Side-chain swaps in a minibinder against CheD

The target was the probable chemoreceptor glutamine deamidase CheD from Spirochaetaceae.

Target sequence: MRLDVGIGEFGVSARLEDEIKTYALGSCVAVIAYDQERHVAGLIHIALPEAKVNLDKAKKRPGYFADSGLPIFLQALEKQGANRRKLKIKLAGGASIMDENRQFDIGRRNMIAIKRFLWKVGLGVLREDVGGTISRTVRIEVKTGEVTISNAKSVWSL

Starting binder: SRELRREVNEIMDELFDEFGLSEKDRRFLRKYIMQLVAEGILEDMSRSALEYFIRKEIEIFLKRK

Co-folded model of the target and the binder:
Amino acid sequence: MRLDVGIGEFGVSARLEDEIKTYALGSCVAVIAYDQERHVAGLIHIALPEAKVNLDKAKKRPGYFADSGLPIFLQALEKQGANRRKLKIKLAGGASIMDENRQFDIGRRNMIAIKRFLWKVGLGVLREDVGGTISRTVRIEVKTGEVTISNAKSVWSL
Amino acid sequence: SRELRREVNEIMDELFDEFGLSEKDRRFLRKYIMQLVAEGILEDMSRSALEYFIRKEIEIFLKRK
């Protein structure tokens, strides 16, 4: 089955026939996690770096923000049998909205918030395909852990 | 939505005046914030939440110029 992940949502699966997919990332960032030994995959679609800008939305849709979403995402992976210490993390998205002022850009601020959280909990980023001015659709296959990125013209592996 | 775009533009106009932003900064921020609207990032927010978010974005912008 394909699990479709929208903005501020996440999906996790340990079913080998499953794939998890999110579409048309602009400045949002997909965090993809895979436990190779247990065949547990997850994908979360983060829109904003910090929940403090809208605490009510953070309560209703925690995956919208990096700081509220990532803890719940990791817990969901562990409920599926993942070993947190074995997770391989990949990042995709975070495209720039503007050509200049990169420190202000929300895509970059999302990436910083995500990496800060991962460092705090002892997880490194294995691969990333971030930035630029492109749209990215991202999928992970549970059986293999293969991560594929696509847009209107191209398909490639992460 | 068309209603969200109108509301966000109204909030930006009010806040841009409050902060006394230059025309250059207003054009930059309007393009940026309207792209967030286009990406669906600001859907399902109350007017007070939108105002708070946009205010904070302006404050960050000014600190990082």

All structures and binding outcomes here were computed, and none was checked by experiment.

The first mutant, M45->T, was expected to bind about as well as the starting design. In the binder's loop between helices 2 and 3, methionine had rested against target K57, and threonine hydrogen-bonded to that lysine instead. One contact apparently made up for the other, and the start remained the current lead.

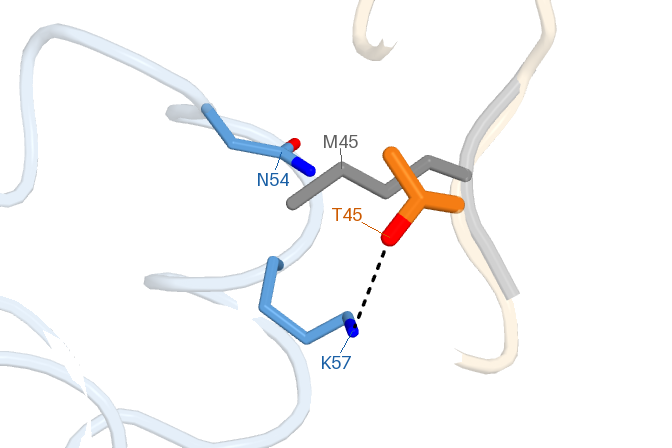
M45->T near target N54 and K57, with the old side chain in gray, the new one in orange and target residues in blue. Dashes in these pictures mark polar contacts in a single prediction; the discussion ignores those that don't recur across predictions.

L36->A/I41->F was expected to be a much weaker binder. L36 in helix 2 had touched target I97, while I41 in the loop lay against target C28 and L48, its backbone hydrogen-bonded to target Y64. The mutant had no reliable docked position. Lost packing at 36 or crowding at 41 could have been responsible.

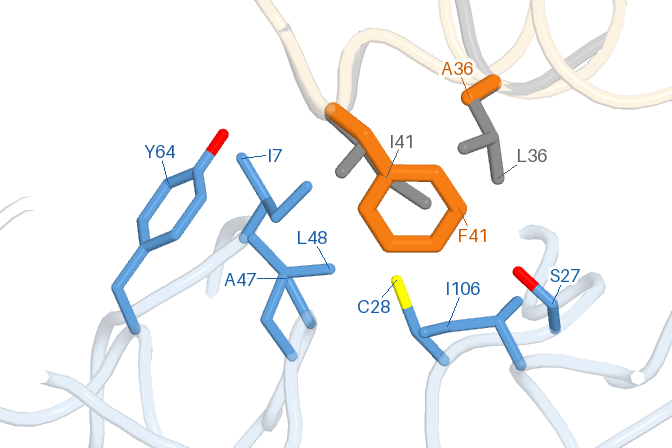
L36->A/I41->F laid onto the earlier pose, near target C28, L48 and Y64.

With Y32->I, the prediction was for far weaker binding. This helix 2 tyrosine had contacted target I97, M98, F104 and I106, and hydrogen-bonded to target R109 and the I106 backbone. No dependable complex emerged, perhaps because a short, branched side chain could not cover the patch as a flat ring did.

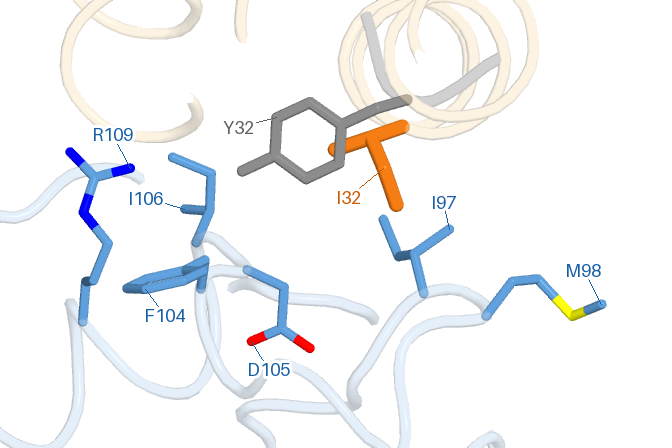
Y32->I beside target I97, M98, F104, I106 and R109.

I41->E also gave a much weaker expected binder. Its placement on the target became uncertain. Putting a carboxylate where isoleucine had met the nonpolar target residues C28 and L48 probably carried a steep desolvation cost.

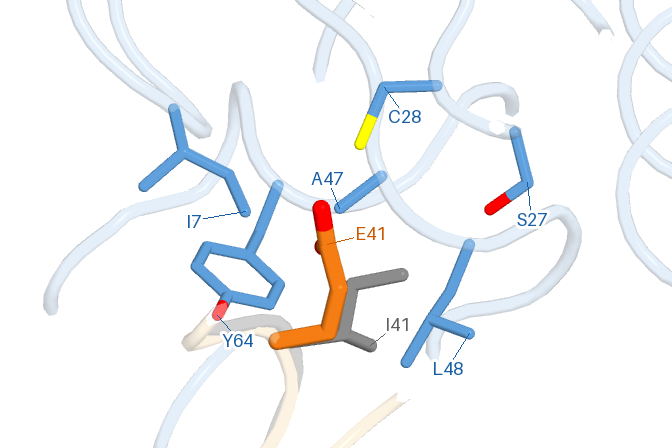
I41->E overlaid on the earlier pose, near target C28, L48 and Y64.

K56->Y was expected to be a stronger binder and became the current lead. The helix 3 lysine had made no lasting target contact, whereas tyrosine lay against target K52 and V53 and hydrogen-bonded to target E50. Binder I41 also picked up target I7. The ring seemed to turn an idle position into useful contact surface.

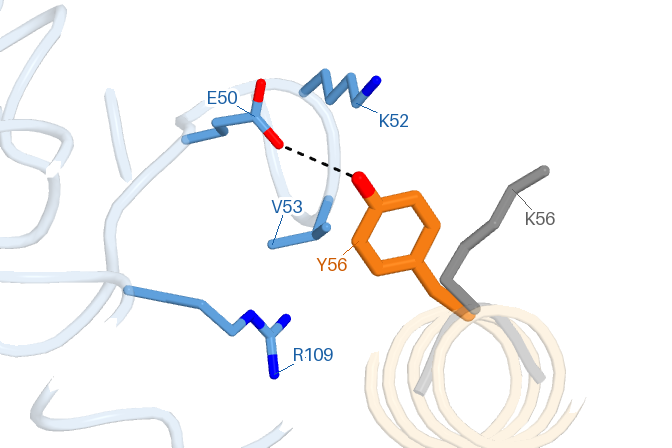
K56->Y with target E50, K52 and V53.

For I41->Y/Y56->K, predicted binding fell far below the current lead. No credible pose remained to show either the loop's grip around target C28 and L48 or the contacts at 56. Since the starting design had docked with K56, suspicion fell mainly on the bulky tyrosine at 41.

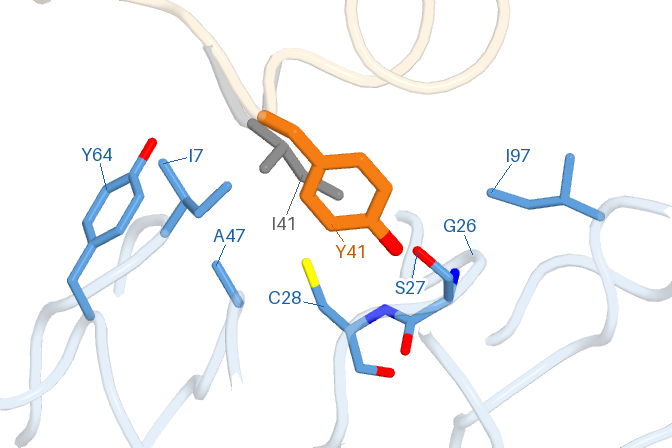
I41->Y placed on the earlier pose, among target I7, C28, A47 and Y64.

The mutant L36->F/M45->W came out as a stronger expected binder. Position 36 moved from target I97 to L48 and I106, and tryptophan at 45 kept target K57 while adding L48 and N54. Binder L29 lost target F104, and binder Y32 lost target I97 and its bond to the I106 backbone but bonded to R109. Larger rings around target L48 plausibly outweighed the losses, though neither swap was tested alone. Both joined Y56 in the current lead.

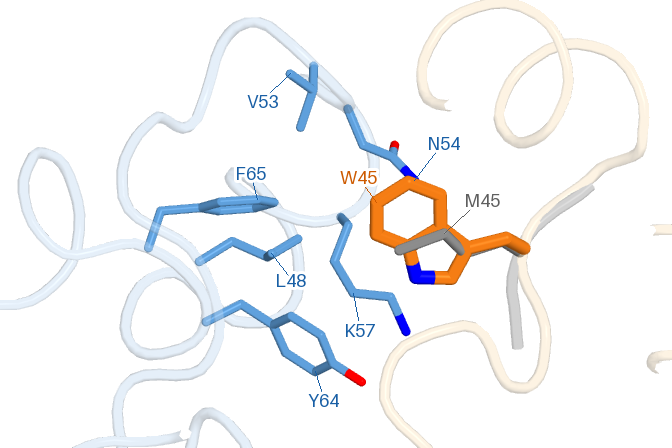
M45->W alongside target L48, N54 and K57.

G40->V was predicted to bind much more weakly. The loop glycine had only grazed target I7 and Y64, and valine pressed against Y64. Binder Y32 and F36 regained target I97, and Y32 traded its bond to target R109 for one to the I106 backbone, but binder E39 lost target G26 and I41 lost C28. Valine may have distorted a turn that needed glycine's flexibility.

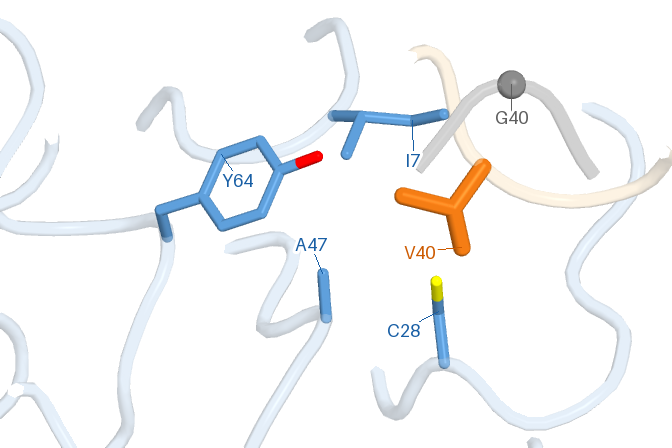
G40->V near target I7, C28, A47 and Y64.

K31->L left expected binding essentially unchanged and was not kept. The helix 2 lysine had touched target I97 and M98, and leucine retained only M98. Neither the charge nor the I97 contact seemed to matter much here.

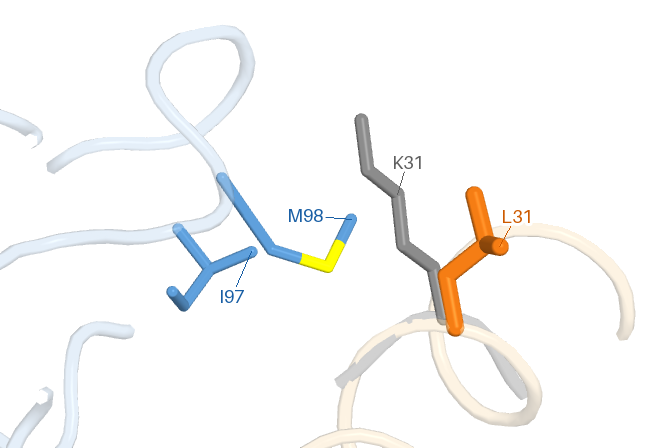
K31->L next to target I97 and M98.

A weaker binder was expected from E57->Y. The helix 3 glutamate had formed a salt bridge with target R109, while tyrosine merely brushed target L48, P49, F104 and R109. Binder Y32 also lost its hydrogen bond to R109. The ring apparently offered too little to replace the charge pairing.

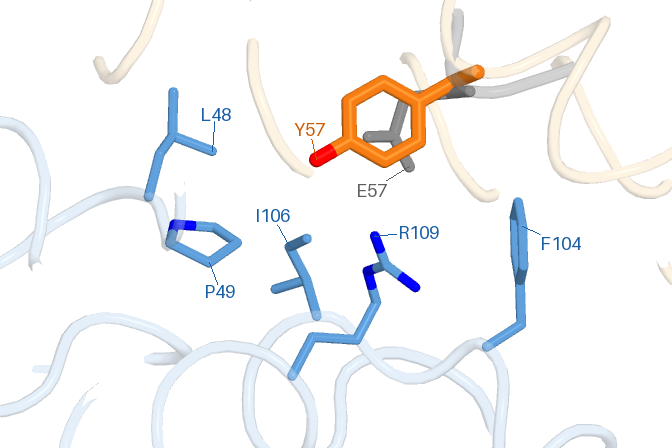
E57->Y with target L48, P49, F104 and R109.

Y56->F was expected to bind on a par with the current lead, which kept its tyrosine. Phenylalanine gave up the hydrogen bonds to target E50 and K52 but still lay against K52 and V53. This suggested that the benefit at 56 came mostly from the ring.

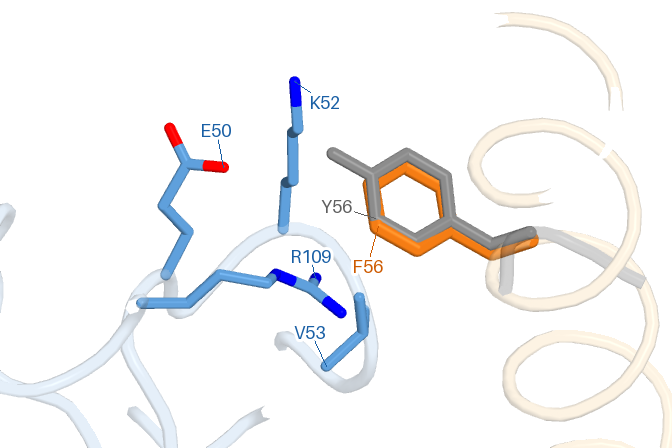
Y56->F beside target E50, K52 and V53.

Y56->F/R64->A was a far weaker binder by prediction. It could not be docked with confidence. Because F56 alone had been tolerated, the loss pointed to R64 in helix 3, at least in this combination. In the current lead that arginine merely sat near the like-charged target R109, so its contacts did not explain the result.

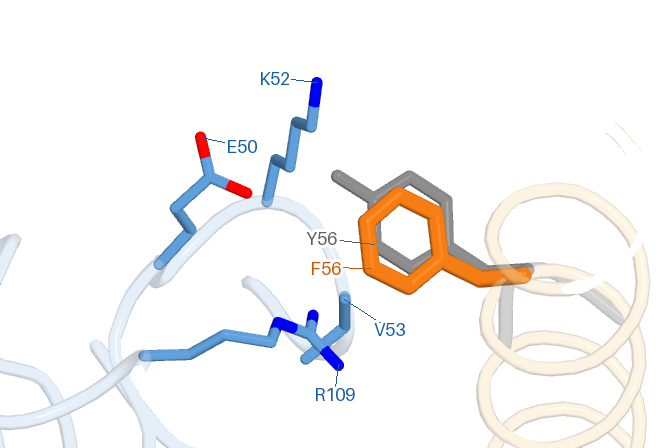
Y56->F superposed on the earlier pose, near target E50, K52 and V53.

F28->Y/Y32->H made no appreciable difference to expected binding and was set aside. In helix 2, position 28 kept target M98 and F104 and exchanged N101 for E100. Histidine at 32 held only target F104, giving up M98, D105, I106 and the R109 hydrogen bond, while binder L29 regained F104. Given the isoleucine result, a flat ring at 32 may have mattered more than any particular hydrogen bond.

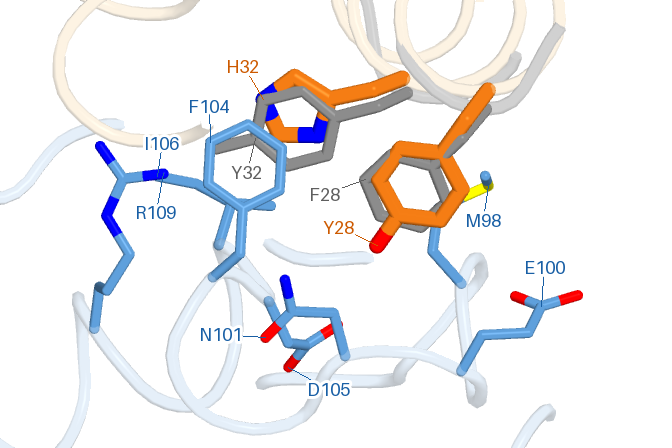
F28->Y/Y32->H near target M98, E100, N101, F104, I106 and R109.

Y52->F/F61->Y was likewise expected to match the current lead, which stood. Both helix 3 rings kept their partners, target V53 for position 52 and target F104 for position 61. The hydroxyls appeared to be incidental.

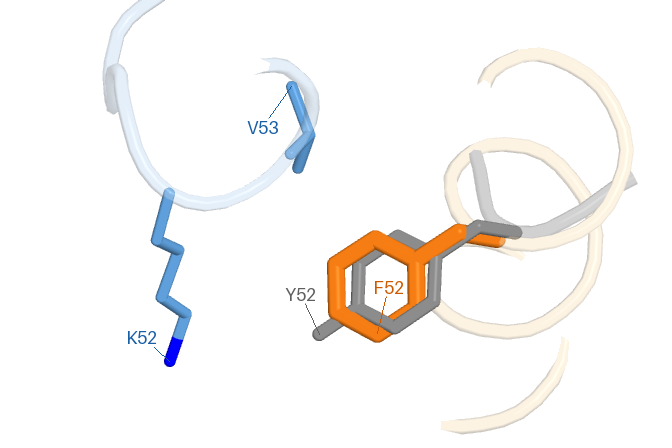
Y52->F beside target K52 and V53.

Much weaker binding was predicted for E39->P/W45->T. E39 in helix 2 had contacted target G26 and hydrogen-bonded to both the side chain and backbone of target S27, and W45 had covered target L48, N54 and K57. The mutant found no convincing pose. Threonine had been tolerated in place of methionine earlier, so disruption of the helix end by proline was a likely contributor, on top of losing the tryptophan.

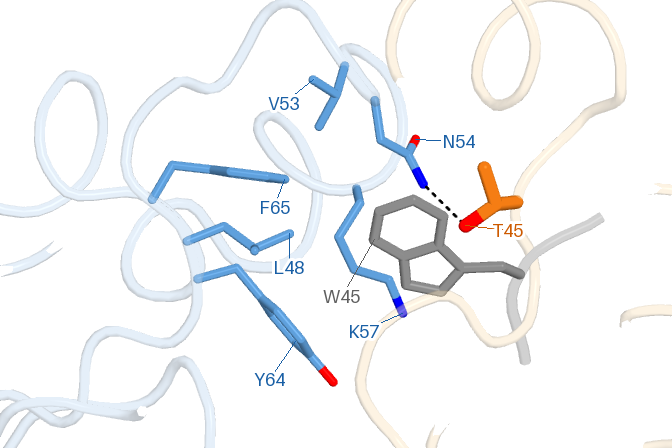
W45->T near target L48, N54 and K57.

I41->M/F61->V was expected to be a far weaker binder. Methionine kept the backbone bond to target Y64 but lost the packing on C28, A47 and L48, while valine still touched target F104. Binder Y32 lost target I106 and bonded to the F104 backbone, and binder R64 moved away from target R109. The lost loop packing looked the likelier cause, although the smaller residue at 61 could also have contributed.

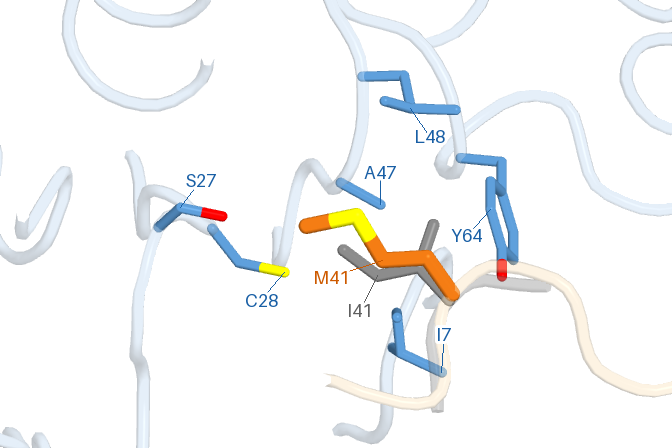
I41->M among target C28, A47, L48 and Y64.

E39->A yielded a weaker expected binder. Alanine only skimmed target I7, dropping the contact with target G26 and the hydrogen bonds to S27. The glutamate had probably served as a polar anchor on that target loop.

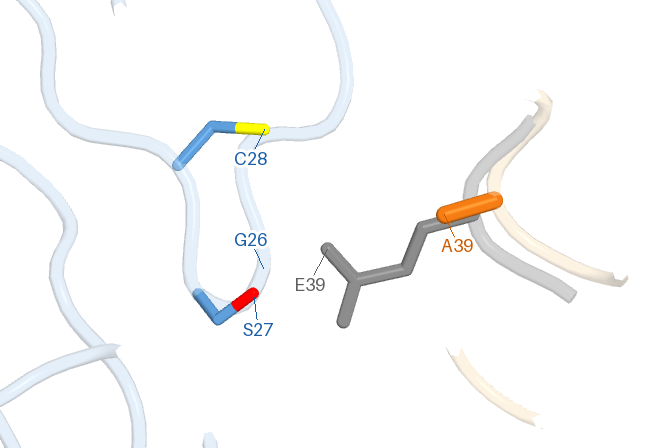
E39->A by target G26, S27 and C28.

The best design overall carried L36->F/M45->W/K56->Y. It had a confidently modelled interface and was expected to be a much stronger binder than the start.

Final binder: SRELRREVNEIMDELFDEFGLSEKDRRFLRKYIMQFVAEGILEDWSRSALEYFIRYEIEIFLKRK

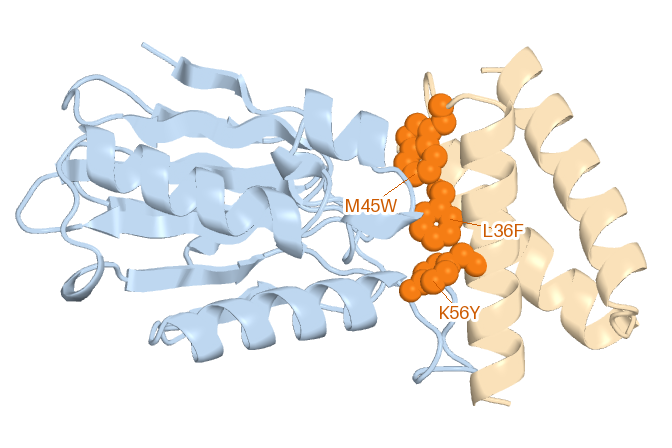
The final complex, with the target in pale blue, the binder in pale orange and side chains that differ from the start as orange spheres.

The predictions favored a binder that covered the target's nonpolar patches with rings. F36 and W45, supported as a pair, joined F53 around target L48, and tyrosine or phenylalanine at 56 covered target K52 and V53. Rings at binder 28, 32 and 61 met target F104, with some freedom in ring type, and binder 31 accepted lysine or leucine. The loop did best with glycine at 40 and isoleucine at 41, against target C28, A47 and L48. Glutamates were preferred at 39, for hydrogen bonds to target S27, and at 57, for the salt bridge to target R109.

The predictions argued against isoleucine at binder 32, valine at 40, a charge at 41 and removal of either glutamate. Aromatic residues or methionine at 41, proline at 39, alanine at 36 or 64 and valine at 61 also warranted caution, though each was tried only alongside another swap.